# A nanobody against a Buchnera deaminase

The site on this enzyme poses a problem of mixed chemistry. Its short helices and loops set amides and charged side chains beside hydrophobic ones, so a binder must cover the nonpolar patches while replacing the hydrogen bonds that the polar groups would otherwise make with water.

The target was diaminohydroxyphosphoribosylamino-pyrimidine deaminase from Buchnera aphidicola subsp. Schizaphis graminum. All structures and binding effects described here were predictions from evaluating computer-built interfaces, and none was measured.

Target sequence: MKDRFYMTRAIKLSKLGEFTTSPNPNVGCVIVQNKKIVGEGWHKKYGENHAEINALNMAGEKAKGSTAYITLEPCNHFGKTPPCCDAIIQSGIKNVIISSLDPNPKVSGKGVLYLRKKGISVKIGLMSKESQKYNKGFFKRMRTGLP

Starting nanobody: QVQLQESGGGLVQAGGSLRLSCAASERLSSLPAMGWFRQGPGKEREFAAAIYLRGGRTYYADSVKGRFTISRDNDKNTVYLQMNSLKPDDTAVYYCAATRLYGANIFSPNNENYYWGQGTQVTVSS

Computed backbone of the complex, before any changes:
Amino acid sequence: MKDRFYMTRAIKLSKLGEFTTSPNPNVGCVIVQNKKIVGEGWHKKYGENHAEINALNMAGEKAKGSTAYITLEPCNHFGKTPPCCDAIIQSGIKNVIISSLDPNPKVSGKGVLYLRKKGISVKIGLMSKESQKYNKGFFKRMRTGLP
Amino acid sequence: QVQLQESGGGLVQAGGSLRLSCAASERLSSLPAMGWFRQGPGKEREFAAAIYLRGGRTYYADSVKGRFTISRDNDKNTVYLQMNSLKPDDTAVYYCAATRLYGANIFSPNNENYYWGQGTQVTVSS
Repeated sequence: MKDRFYMTRAIKLSKLGEFTTSPNPNVGCVIVQNKKIVGEGWHKKYGENHAEINALNMAGEKAKGSTAYITLEPCNHFGKTPPCCDAIIQSGIKNVIISSLDPNPKVSGKGVLYLRKKGISVKIGLMSKESQKYNKGFFKRMRTGLP
Repeated sequence: QVQLQESGGGLVQAGGSLRLSCAASERLSSLPAMGWFRQGPGKEREFAAAIYLRGGRTYYADSVKGRFTISRDNDKNTVYLQMNSLKPDDTAVYYCAATRLYGANIFSPNNENYYWGQGTQVTVSS
């Protein structure tokens, strides 16, 4: 019951990037400790911080031992910056609830496996159809290779 | 507001070693990350090494990987850079940096959210 409340919030936040994040997907994140939202964020623009990073920066030290609700599987890919999974692990988050896996077959499930390997409890699938609603083009492109 | 004090620079022969220290004005546990950057003669400041202070995850530029080791001592609020097998190309001013934010740009010398030390000179003679 409470999980759906927090994931609904994360999905609403993801909508705020709908027109500014392409080609990146719309993502929202809410961090909860002791039944209170201690951090939240979305991916605001292409090239800027991911939703998870923005939420972690708001939560600060309150992220330790908390639960993160994320609309899309966090990246485990090392690029110009460290992967979001490393920031999640280093923040001390204990539980992660993910709405949808990354649809890209090259990376799908890798973030989940890595988080679990590092001792984080990970649940998948909460409100996945609703969260995908705001990323239909992204999901189609990743699954099919088509524009 | 985070004050950083570097020490340990100097002159060393190629193949030698130095250990740099960076003392922070607050507990390391209150900082997400710290790192080392360097600026060689006529070059731009570049990333060398970084550490996430809570969990100890480390990152290295390819040019120093295997030769440099970043570490910390929480009791002394100090981060170290152990530099082994030094080369003349490692000659640079080495800067300590710290951030209060988890950020996508911990490798960037242009990260607006970094606090910087004053730098310490490392000179490697051939």

Residues are numbered sequentially along each chain, without an antibody numbering scheme. Every mutation was in the nanobody, and each candidate was compared with its parent sequence, the best design up to that point.

## CDR2 and CDR3 around target Q90 and P82

The first candidate, Y52S+G55E+Y102L, had much weaker predicted binding. In the parent's CDR2, Y52 lay against target D86 and Q90, and the G55 backbone hydrogen-bonded to Q90. In CDR3, Y102 rested on target S91 and made a backbone hydrogen bond to N57. The candidate could not be placed reliably. Removing aromatic rings and adding an acid could both have hurt, but their effects could not be separated.

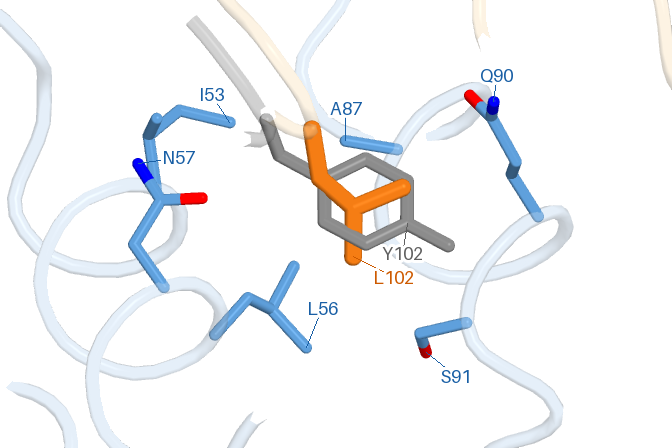
Y102L near target L56, N57, Q90 and S91, with the old side chain gray, the new one orange and target residues blue. Each close-up shows one of several predicted models, with close polar atoms joined by dashes; the description keeps to bonds found in a majority of the models.

Predicted binding was weaker for N105D+F107R, both in CDR3. N105 had only grazed target T81, whereas F107 sat against the target loop of F78, K80, T81 and P82. No dependable complex emerged. A ring suits phenylalanine and proline neighbours, so charges may have been poorly matched to this patch.

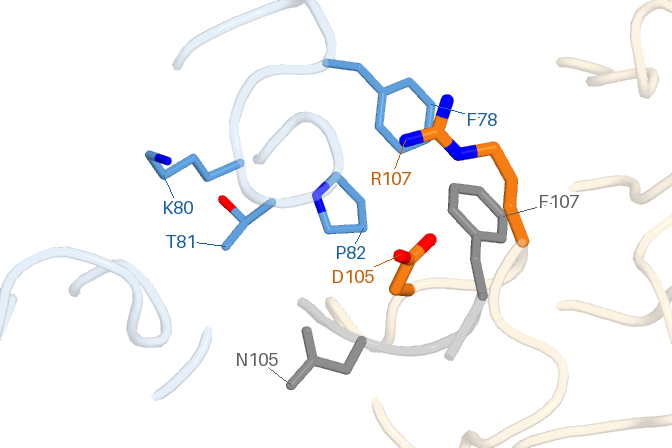
N105D+F107R beside target F78, K80, T81 and P82.

R27Q, in CDR1, left predicted binding essentially unchanged, and the parent was retained. Neither side chain touched the target consistently. Hydrogen bonds appeared elsewhere, from the binder's R54 backbone to target Q90 and from binder R57 to target Y114, without a clear benefit.

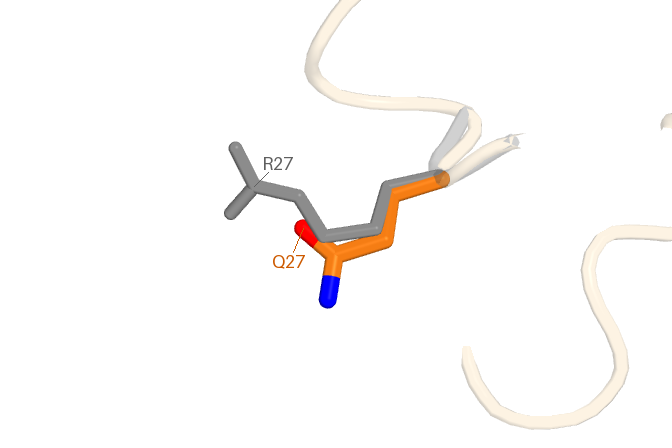
R27Q, with the old binder laid onto the new pose and no target residue near enough to draw.

With S29G+Y52D+Y59T, predicted binding fell sharply. S29 had no persistent contact, but Y59 had lain against target F78 and P82 and hydrogen-bonded to D86. The new binding mode was uncertain. Losing the tyrosines, and putting an aspartate at position 52 near the acidic D86, were plausible causes.

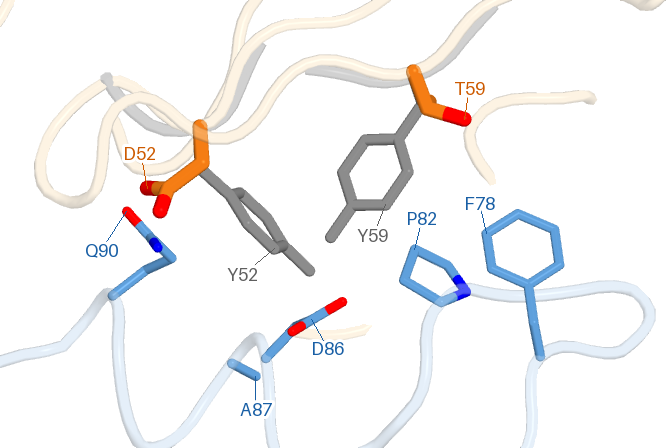
Y52D+Y59T laid onto the earlier pose, near target F78, P82, D86 and Q90.

G55S gave stronger predicted binding and became the parent sequence. Serine kept the backbone hydrogen bond to target Q90 and added a further hydrogen bond to it. The backbones of binder P32 and R54 also bonded to Q90, and Y52 gained contact with target A87. A small hydroxyl seemed well suited to the glutamine, whose amide can both donate and accept hydrogen bonds.

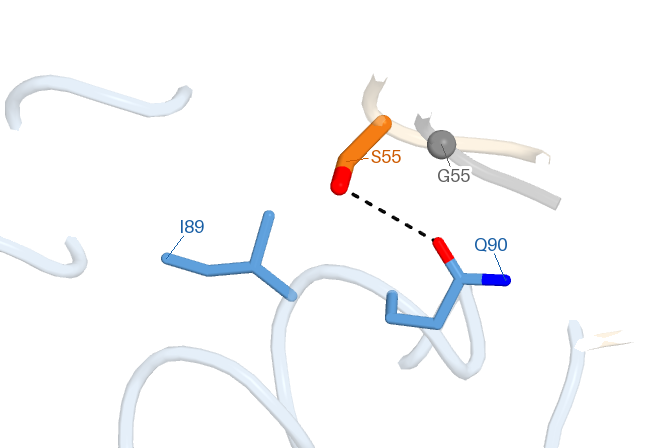
G55S beside target I89 and Q90.

## CDR3 at the target's F78 to P82 loop

N105D alone made predicted binding much weaker. In the new parent, N105 rested on target T81; with aspartate there was no trustworthy pose. The side chains are nearly the same shape, so the likely cost was the negative charge or the loss of the amide's hydrogen-bond donor.

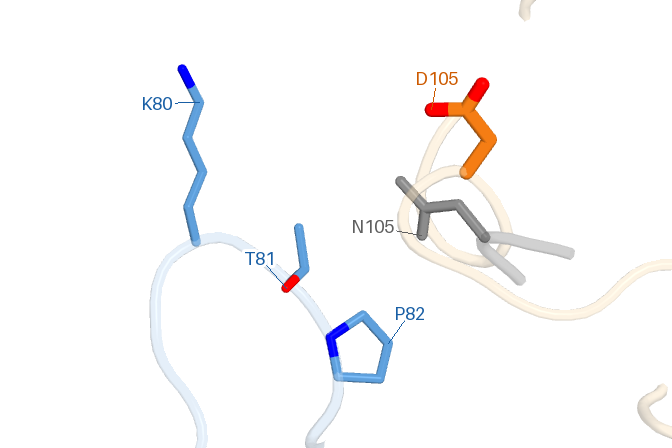
N105D near target K80, T81 and P82.

Predicted binding also dropped steeply with F107R alone. The phenyl ring had covered target F78, K80, T81 and P82, and the arginine variant could not be positioned with confidence. In this parent, the ring probably supplied nonpolar packing that a flexible cation, close to a lysine, could not replace.

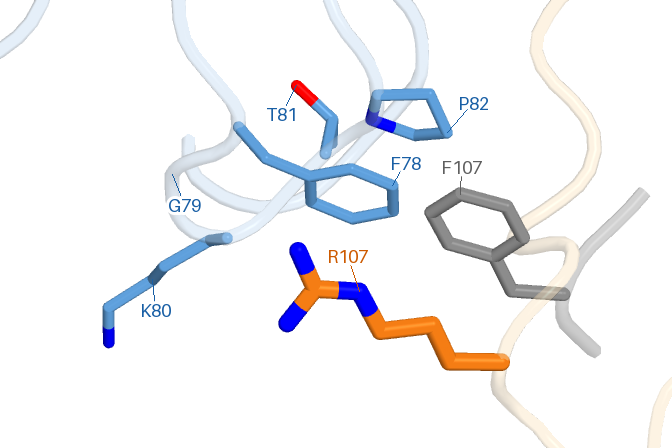
F107R at the target loop from F78 to P82.

## The aromatic side chains of CDR2 and CDR3

Y52N+Y59N+Y102N was predicted to bind far more weakly. Y52 had covered target D86, A87 and Q90; Y59 had touched F78 and hydrogen-bonded to D86; and Y102 now lay against G60, E61 and S91. The model settled on no reliable arrangement. Asparagine can hydrogen-bond but lacks tyrosine's reach and flat surface, which may have mattered at any of these positions.

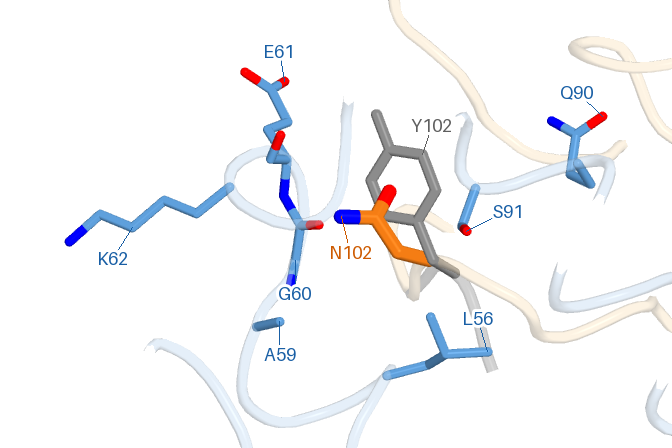
Y102N laid onto the earlier pose, near target L56, G60, E61 and S91.

The single mutation Y102H produced much weaker predicted binding. Histidine still touched target S91 but lost G60 and E61, and a new contact between binder Y52 and target P82 did not compensate. The smaller, more polar ring apparently could not span the same surface.

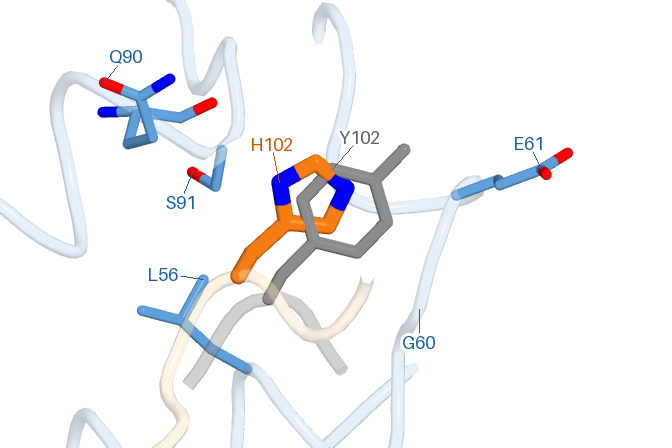
Y102H among target L56, G60, E61, Q90 and S91.

For Y59S+Y102F, predicted binding was again far weaker, and the placement was unreliable. Serine removed the ring that had met target F78 and D86, while phenylalanine removed only the hydroxyl from the residue facing G60, E61 and S91. Because they came together, this did not show whether Y102 needed its hydroxyl.

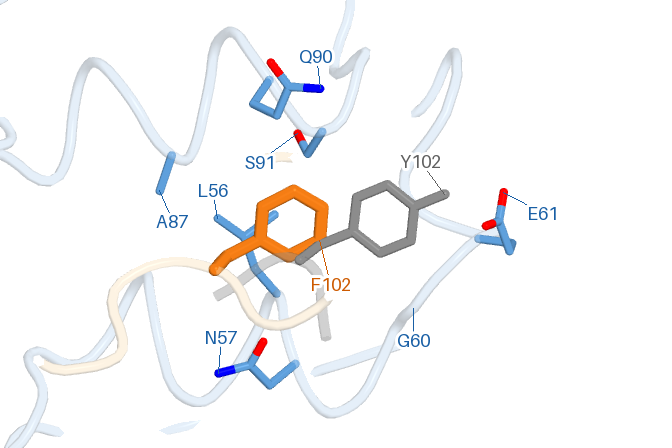
Y102F near target L56, N57, G60, E61 and S91.

F107W greatly weakened predicted binding and left no credible pose. Tryptophan kept an aromatic side chain where phenylalanine had met target F78, K80, T81 and P82, so aromaticity alone was evidently insufficient. The larger indole may not have fitted this parent's arrangement.

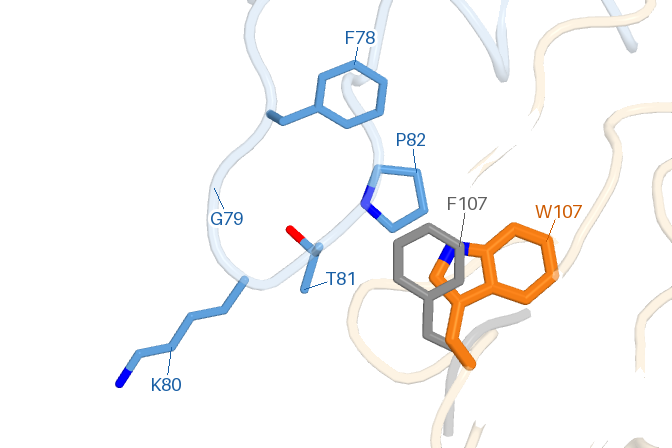
F107W against the target loop from F78 to P82.

## The surface around target E61, K64 and S91

R54N+A104V+F107R strengthened predicted binding and was carried forward as the parent sequence. R54 had hydrogen-bonded to target Q90 and S91 but held its positive charge near K64. N54 instead bonded to the backbones of target G60, E61 and S91, and its own backbone bonded to K64. V104 lost alanine's backbone hydrogen bond to target N57 and only brushed P82, while R107 made no lasting contact.

The nanobody also shifted. Binder R27 formed a salt bridge with target E61, and S29 hydrogen-bonded to it. Y52 left target D86 and A87 and hydrogen-bonded to Q90, while the binder's P32 backbone let go of Q90. Relief of charge repulsion at position 54 was an attractive explanation, although no mutation could be credited individually. The shift may explain why F107R, costly alone, was tolerated here.

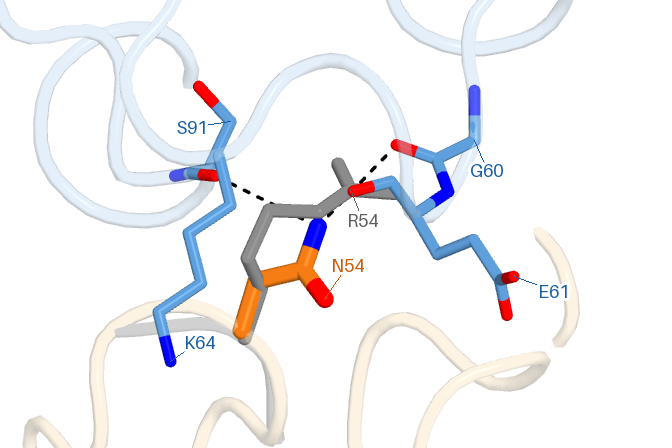
R54N near target G60, E61, K64 and S91, with the old binder laid onto the new pose.

Far weaker predicted binding followed S30P+Y102W+G103F. S30 had skimmed target E61, and G103 had lightly touched I53, P82 and A87. Y102 had nestled against target L56, Q90 and S91, with its backbone bonded to N57. No convincing complex was found. Larger rings may have crowded this region, and proline may have constrained CDR1.

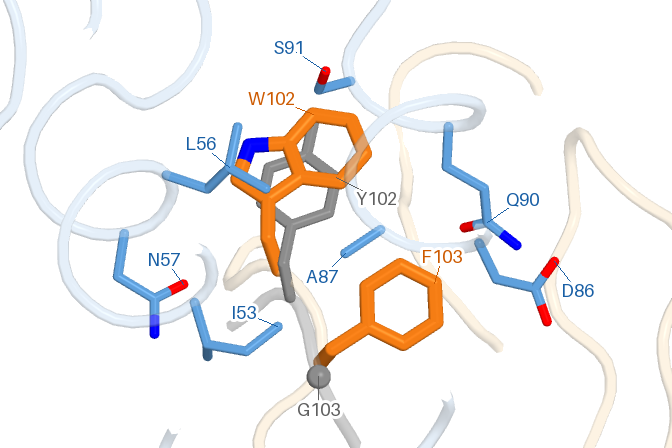
Y102W+G103F near target I53, L56, N57, A87, Q90 and S91.

## CDR2 along the target's I89 to G92 stretch

Predicted binding became stronger with P32V+R57I, which formed the next parent sequence. Neither residue at position 32 held a steady contact. Binder R57 had touched target I89 and hydrogen-bonded to the K118 backbone, at the price of approaching that lysine's charge. Isoleucine gave up the bond but kept the I89 contact, probably a better match beside a nonpolar residue and a cation. N54 also gained packing on target S91, and Y102 on A87. An indirect contribution from P32V remained possible.

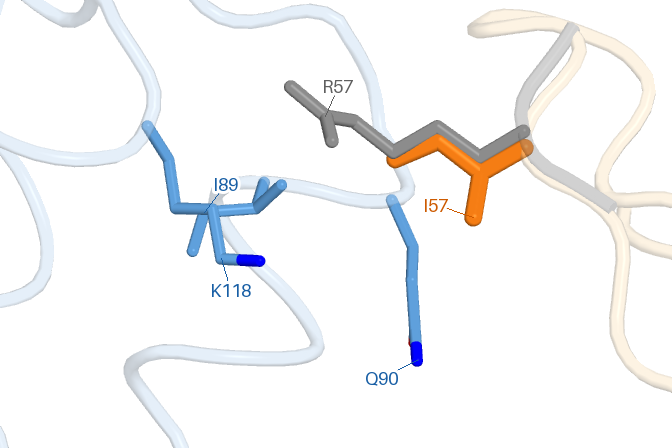
R57I beside target I89, Q90 and K118.

N54G caused a large loss of predicted binding. The asparagine's hydrogen bonds to target G60, E61, K64 and S91 disappeared, leaving glycine only glancing contacts with K64, Q90, S91 and G92. A new bond between the backbones of binder S55 and target Q90 did not make up for them. Since glycine is also uncharged, the asparagine seemed to do more than avoid repulsion.

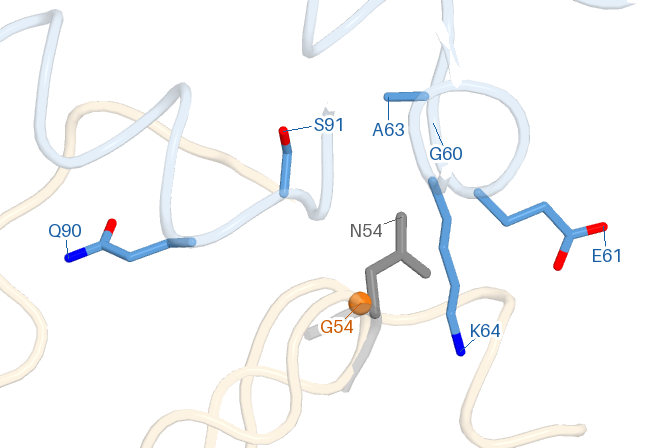
N54G near target G60, E61, K64, Q90 and S91.

## The resulting interface

The best design overall carried P32V+R54N+G55S+R57I+A104V+F107R. Its interface was modelled with confidence, and its predicted binding was much stronger than that of the starting nanobody.

Final nanobody: QVQLQESGGGLVQAGGSLRLSCAASERLSSLVAMGWFRQGPGKEREFAAAIYLNSGITYYADSVKGRFTISRDNDKNTVYLQMNSLKPDDTAVYYCAATRLYGVNIRSPNNENYYWGQGTQVTVSS

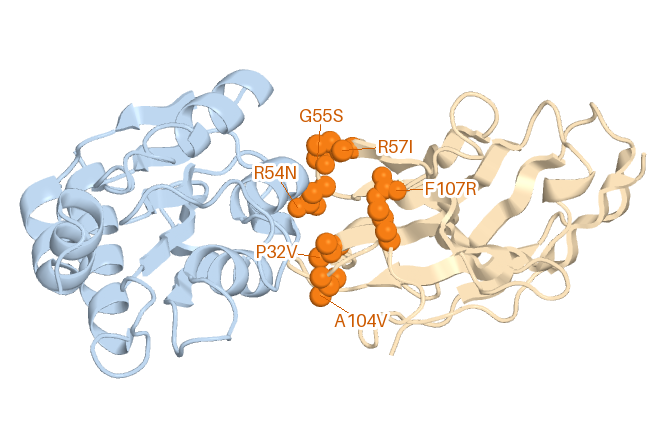
The final complex, with the target pale blue, the binder pale orange and side chains that differ from the start shown as orange spheres.

The predictions favored hydrogen-bonding partners around target Q90, supplied by binder Y52, S55 and Y59, and a neutral amide at position 54 to reach the backbone of target G60, E61 and S91. They favored tyrosine at 102, against target L56, A87, Q90 and S91, with L101 beside N57. Single mutations supported S55, N54 and Y102 most directly. Contacts and combined mutations suggested a nonpolar residue at 57 for target I89, and a cation at 27 and a hydroxyl at 29 for E61.

The predictions argued against shrinking N54 or Y102, removing the interface tyrosines together and, less directly, placing positive charges near target K64 or K118 or adding bulk at binder positions 102 and 103. In the earlier pose they also disfavored aspartate at 105 and either arginine or tryptophan at 107, preferences that would need rechecking whenever the binder shifts.